Biochemist: The target is a cupin domain-containing protein from Halorientalis: MDHVSLEDMENHPRVADVQKHATEPLNLADMALNYYELAPGDSFSGGLHTHMNQEEVFLVMEGTATFQTKDDEIEVGANEIVRFAPGEYQEGRNDGDERVRAVAMGAPQDAGETRSALPCQECGAEYHIVEITADGVELTCPECGNEVEM

The starting minibinder is: GEIDEIIELVKEIMKSPEGKDALADFLEEYIENNDVMKELKFYIDFLIRLLRKKKPSDRKMIVNIFRYLLKADPELKKEALAYVRNYKASN

This is the structural model for those sequences.
């Protein structure tokens, strides 16, 4: 049995005011679990993206998040849950005036290839492959190899 | 080149909250008046939100997204160049 308080977890803010990863403190093996707080104007990931091997679920605990897909938007309020299948593009954001608190869950833990819906500016390919690094987000075109730092 | 000039002027303009709002206003008007590919519009909207949020730690991300968009949308590059040159001349 492993247990941790959110207050004791390390904060890794990027595009969200609070982002905390449960994998290490809970020794998670088969799933990912992350805690988020979004100030007005924040987002969960900063891009319209998909995980090719992982379903992703968001439980909103406070506030209302807007989740955008390629073709639609949905508002997800407190005590509501949304699921994205592997290969389904999504981005969640706080378009409101109140703080959003949410838990994101993913399974399996290995997300596989992560894709951004961003087209390649060199060759026009429909997406980039995403890698998150210590320095930021790297996008690589699967067709021509062009790289973009975000 | 022209992209480098735009980026240097963008960096100068966004030193102030007023400049960030002006850049966001320009981008909002651009997407209202032009047919922008849906995926690019998503990132223009994201850039607008970053500019409106005015968080200093977003500076690198703002610059990088701008640079990508200027390469990906030649009409945006053209209008952005004219806009930032005029902004500098007026301020």
């Amino acid at each position: 049995m492993d247990h941790v308080s959110l207050e004791d977890m390390e904060n890794h803010p990027r595009v969200a005011d609070v982002q905390k990863h449960a994998t290490e403190p809970l020794n998670l093996a088969d799933m990912a679990l992350n805690y988020y707080e979004l100030a007005p104007g924040d987002s969960f990931s900063g891009g319209l993206h998909t995980h090719m091997n992982q379903e992703e679920v968001f439980l909103v605990m406070e506030g209302t998040a807007t989740f955008q897909t390629k073709d639609d938007e949905i508002e997800v309020g407190a005590n509501e849950i949304v699921r994205f299948a592997p290969g389904e593009y999504q981005e969640g954001r706080n378009d409101g005036d109140e703080r959003v608190r949410a838990v994101a869950m993913g399974a399996p833990q290995d997300a596989g290839e992560t894709r951004s819906a961003l087209p390649c500016q060199e060759c026009g390919a429909e997406y980039h492959i995403v890698e998150i690094t210590a320095d930021g987000v790297e996008l690589t075109c699967p067709e021509c190899g062009n790289e973009v730092e975000m | 080149g022209e992209i480098d000039e735009i980026i240097e002027l963008v960096k100068e303009i966004m030193k102030s909250p007023e400049g960030k709002d002006a850049l966001a206003d320009f981008l909002e008007e651009y997407i209202e008046n032009n047919d922008v590919m849906k995926e690019l519009k998503f990132y223009i909207d994201f850039l607008i939100r970053l500019l409106r949020k005015k968080k200093p730690s977003d500076r690198k991300m703002i610059v990088n997204i701008f640079r990508y968009l200027l390469k990906a949308d030649p009409e945006l590059k053209k209008e952005a160049l004219a806009y930032v040159r005029n902004y500098k001349a007026s301020n």

Structural biologist: Every structure and binding outcome here is computed rather than measured.

Biochemist: The first step mutates the binder's fourth helix with D58S and N64Q. What happens?

Structural biologist: The design is far less likely to bind, by the model. Originally D58 grazes target R14, and N64 rests against target E149 and M150. Glutamine's extra length may fit poorly there, but the variant has no reliable placement, so neither mutation can be singled out. We keep the starting design.

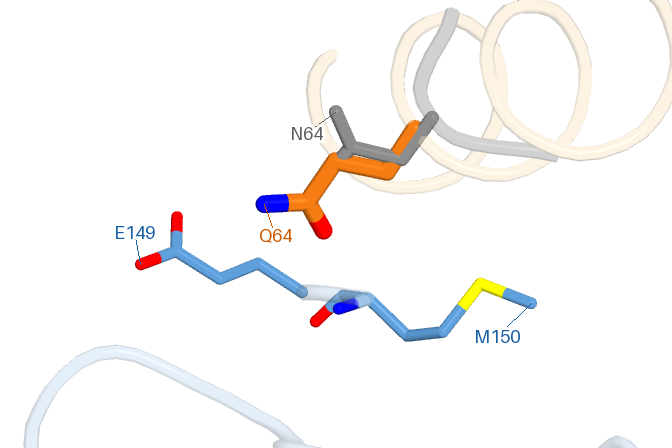
N64Q beside target E149 and M150, with the old side chain gray, the new one orange and target residues blue. Throughout, dashed lines are the polar contacts of just the one model drawn; only those that persist from model to model count as bonds in the text.

Biochemist: What about P17D, in helix 2, with D58H?

Structural biologist: The predicted effect is positive, and this becomes the current lead. Binder position 17 makes no lasting target contact either way. H58 hydrogen-bonds to the backbone of target R14, which aspartate only brushed, and binder K53 gains a hydrogen bond to the backbone of target P40. Histidine can donate to a carbonyl, unlike charged aspartate, so it plausibly helps, though its share is not isolated.

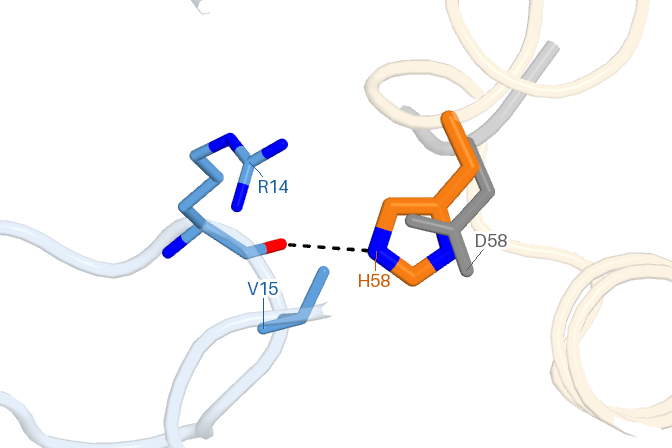
D58H with target R14 and V15.

Biochemist: And I65M with R67N, both in helix 4?

Structural biologist: Predicted binding is essentially unchanged, so neither is kept. Methionine lies against target M150 as isoleucine does, one hydrophobic side chain standing in for another. Position 67 has no steady hold on the target before or after.

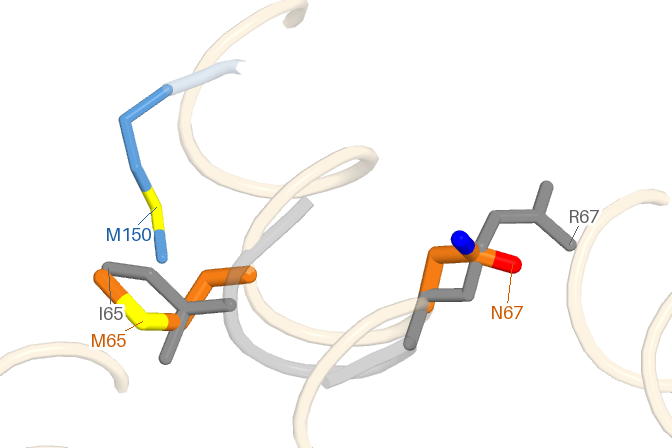
I65M and R67N, with target M150.

Biochemist: How do L40W and R49L fare in helix 3?

Structural biologist: This variant is expected to be a much weaker binder, and the model cannot place it confidently. In the current lead, L40 just reaches target P119, while R49 lies against target G41 and near R93. Tryptophan may be too bulky, or leucine poorly suited to that polar neighborhood.

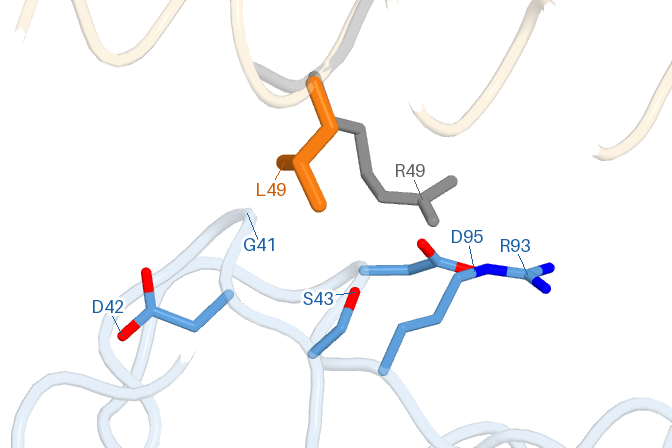
R49L overlaid on the earlier pose, with target G41, D42, S43, R93 and D95.

Biochemist: Staying in helix 3, what do E39Y and K53E do?

Structural biologist: Their predicted effect is strongly negative, with no dependable pose. Binder E39 normally sits against target P119. K53 touches target G41, hydrogen-bonds to the P40 backbone and forms a salt bridge with D42. Glutamate would turn that attraction into repulsion, a likely cause, although the tyrosine may contribute.

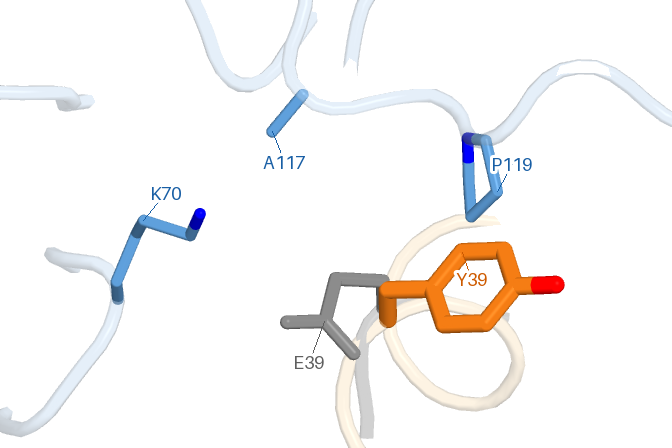
E39Y overlaid on the earlier pose, with target K70, A117 and P119.

Biochemist: Suppose the same helix takes L50F and K53I.

Structural biologist: By the model, binding becomes much less likely. F50 packs against target V15, which leucine hardly reaches. But I53 keeps only the contact with target G41, losing the salt bridge and hydrogen bond, and binder H58 lets go of target R14. Extra hydrophobic contact apparently cannot replace those polar links.

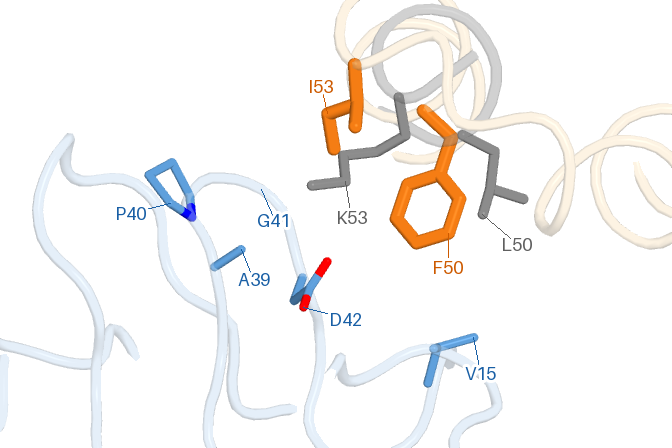
K53I and L50F with target V15, A39, P40, G41 and D42.

Biochemist: What if L50F comes with Y68F and A72Y in helix 4?

Structural biologist: We expect a weaker binder, so the current lead stays. F50 contacts target V15 and D42. F68 remains against target L118 and V148, but without a hydroxyl it loses the hydrogen bond to the P119 backbone. Y72 takes over that bond and engages target Q121, which alanine only skims. Meanwhile binder K38 loses its salt bridge to target D71, and binder Y43 leaves target L48 and L118. The added rings may shift the helices at a net cost.

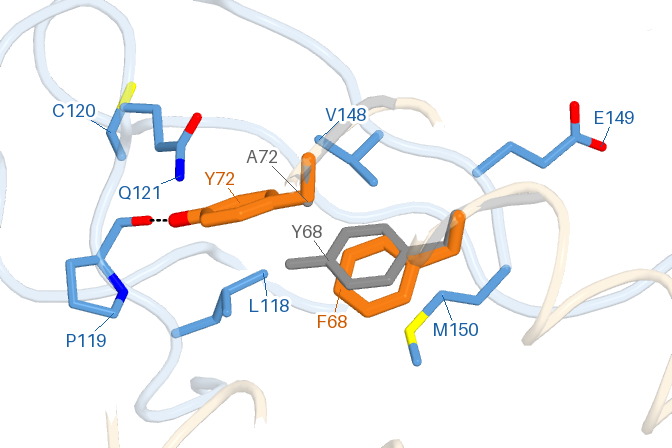
Y68F and A72Y, with the old binder overlaid on the new pose, near target L118, P119, Q121, V148 and M150.

Biochemist: Next is Y43N in helix 3, paired with N64M in helix 4.

Structural biologist: The design is far less likely to bind, by the model, and its position is uncertain. In the current lead, Y43 covers target G47 and L118 and hydrogen-bonds to S116 and the L48 backbone, while N64 meets target E149. Asparagine may serve poorly in place of the ring. Alternatively, position 64 may need a short side chain, which would also fit the N64Q result.

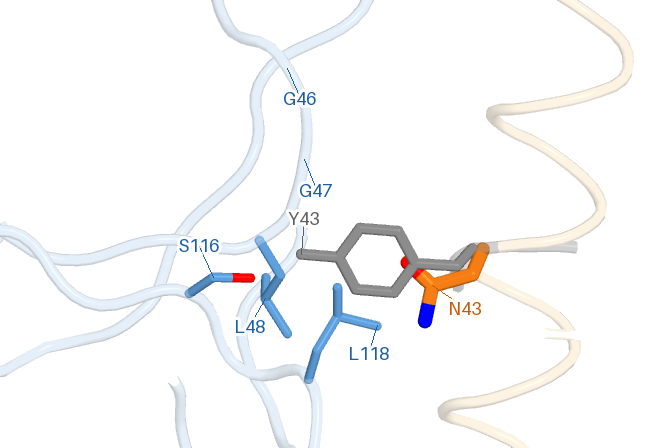
Y43N with target G46, G47, L48, S116 and L118.

Biochemist: How about G1S at the amino terminus, D45K in helix 3 and I65M?

Structural biologist: This is expected to be a stronger binder, and all three are carried forward. Positions 1 and 45 make no steady target contact before or after, and M65 touches target M150 less than isoleucine does, so their own contacts don't explain it. Elsewhere, binder R49 gains a salt bridge with target E91, and binder L40 settles against target P119. Removing an acid one helical turn from R49 might free the arginine to face the target.

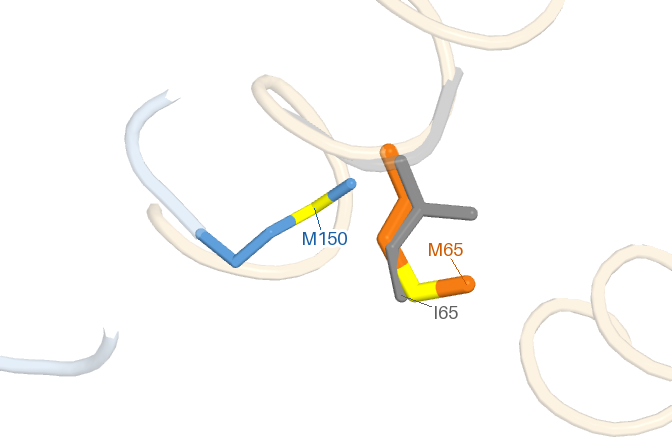
I65M beside target M150.

Biochemist: From there, what comes of E39K and Y68S?

Structural biologist: The predicted effect is large and negative, and no convincing pose emerges. E39 sits at the edge of target K70, where lysine would bring like charges together. Y68 spreads over target L118, Q121, V148 and M150 and hydrogen-bonds to the P119 backbone. Serine is too small to cover that patch, so either mutation could be costly.

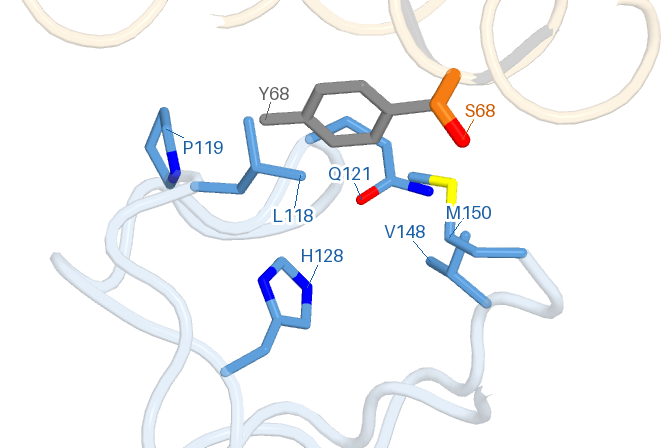
Y68S overlaid on the earlier pose, with target L118, P119, Q121, V148 and M150.

Biochemist: And F46G with R49A, in helix 3?

Structural biologist: A much weaker binder is expected. Binder F46 packs against target V15 and G46, and glycine loses both, besides tending to loosen a helix. A49 still touches target G41 but gives up arginine's hydrogen bond to target S43 and salt bridge with E91. Those links may normally outweigh the repulsion from nearby target R93.

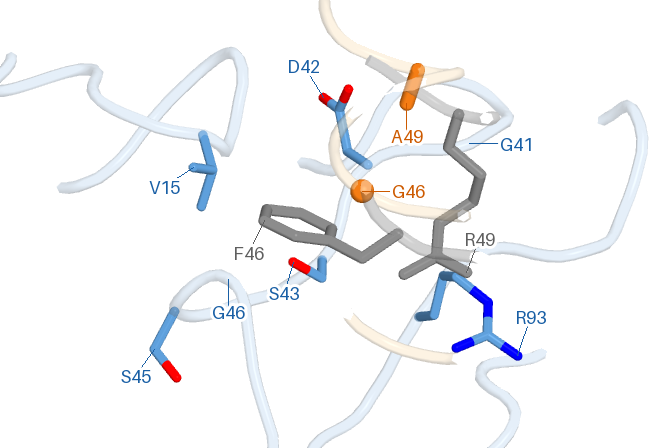
R49A and F46G with target V15, G41, S43, G46 and R93.

Biochemist: What about F46W and R49F at the same positions?

Structural biologist: Again the model makes binding far less likely, this time without a trustworthy pose. Tryptophan may overfill the space by target V15 and G46, and phenylalanine cannot reproduce arginine's polar bonds to target S43 and E91. Bulk alone seems no substitute for fit and charge.

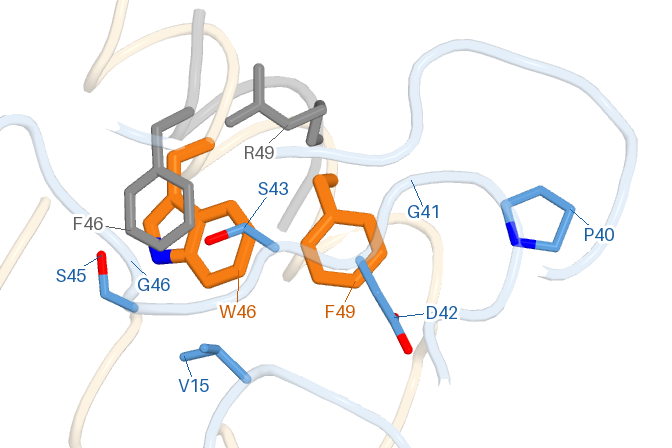
F46W and R49F with target V15, G41, S43 and G46.

Biochemist: The next step combines F46A, Y68K and the loop mutation K55R.

Structural biologist: The predicted effect is sharply negative, and the placement is unresolved. Arginine could in principle preserve K55's salt bridge with target D17. I suspect the lost rings more: alanine offers little to target V15, and lysine puts a charge on the largely hydrophobic patch around target L118 and M150. The three effects cannot be separated, though.

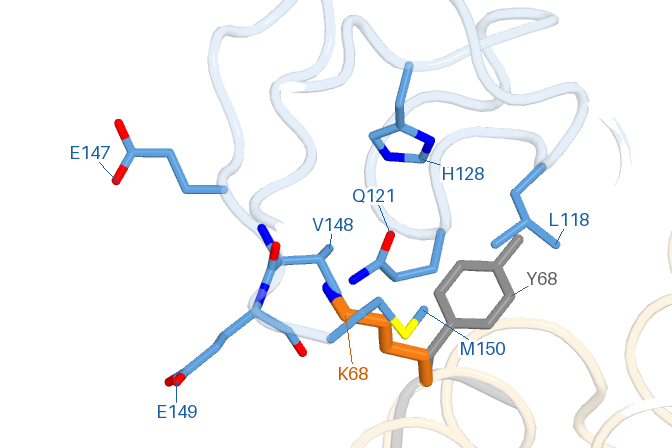
Y68K overlaid on the earlier pose, with target L118, Q121, V148 and M150.

Biochemist: What do Y43A and K53R do in helix 3?

Structural biologist: The design is more likely to bind, by the model, and becomes the current lead. Y43, by now packing only against target L118, gives way to an alanine that scarcely touches it. R53 gives up lysine's contacts with target P40 and G41 but bridges both target D17 and D42, as its broad charged tip allows. Binder M65 also closes on target M150. The arginine may drive the gain, and the ring at 43 appears dispensable here, casting more suspicion on N64M in the earlier pair.

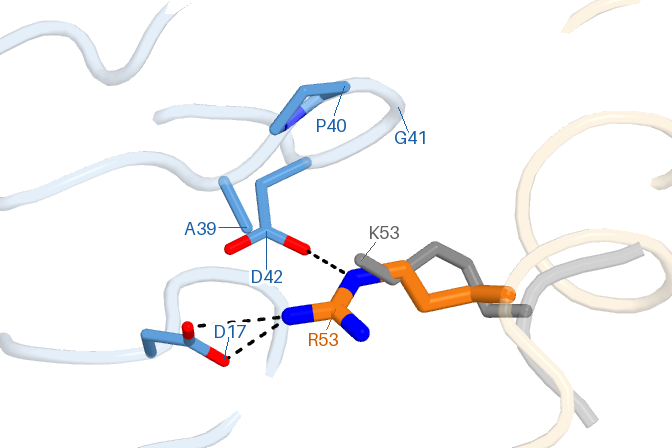
K53R with target D17, P40, G41 and D42.

Biochemist: And F42E in helix 3 with K71Y in helix 4?

Structural biologist: That is expected to be a far weaker binder, so neither is kept. Y71 lies against target Q121 just as lysine does. E42 retains phenylalanine's contact with target Q68 but loses L48, and binder K38 and E39 lose their salt bridges to target D71 and K70. Replacing a ring with an acid beside a leucine probably unsettles this end of the helix.

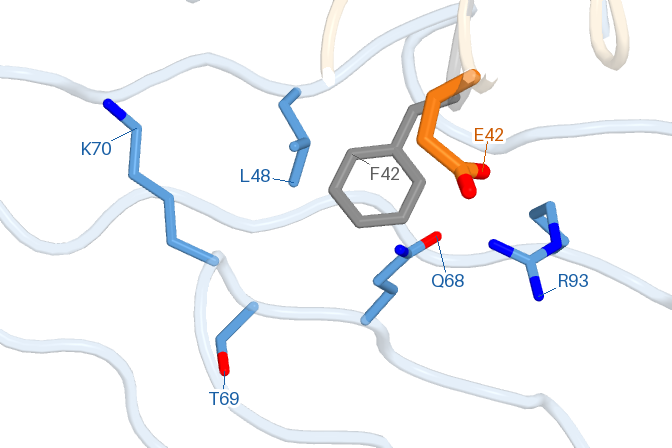
F42E with target L48, Q68, T69, K70 and R93.

Biochemist: Which design comes out best overall?

Structural biologist: The one carrying G1S, P17D, Y43A, D45K, K53R, D58H and I65M. It has a confidently modelled interface and is expected to be a much stronger binder than the start: SEIDEIIELVKEIMKSDEGKDALADFLEEYIENNDVMKELKFAIKFLIRLLRRKKPSHRKMIVNMFRYLLKADPELKKEALAYVRNYKASN

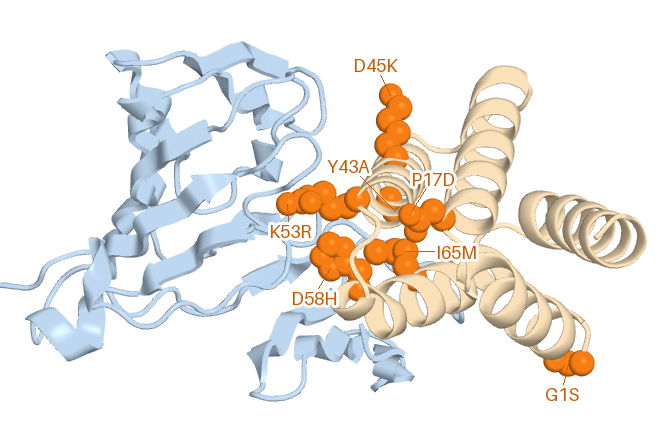
The whole final complex, with the target pale blue, the binder pale orange and side chains that differ from the start as orange spheres.

Biochemist: So what does this target want from a binder?

Structural biologist: The predictions favor aromatic packing from helices 3 and 4: F42 against target L48 and Q68, F46 against target V15 and G46, and Y68 over target L118 and M150, with its hydroxyl reaching the P119 backbone. Around these they favor matched charges: R49 for target E91, R53 for target D17 and D42, and K38 and E39 for target D71 and K70. Histidine suits position 58 beside the target R14 backbone, asparagine is the safest choice at 64, isoleucine or methionine serves at 65, and 43 can be small.

They disfavor replacing the rings at 42, 46 and 68 with small or charged residues, removing the positive charge at 49 or 53, and adding bulk at 40, 46 or 50. Because the mutations come in groups, each of these preferences remains an inference.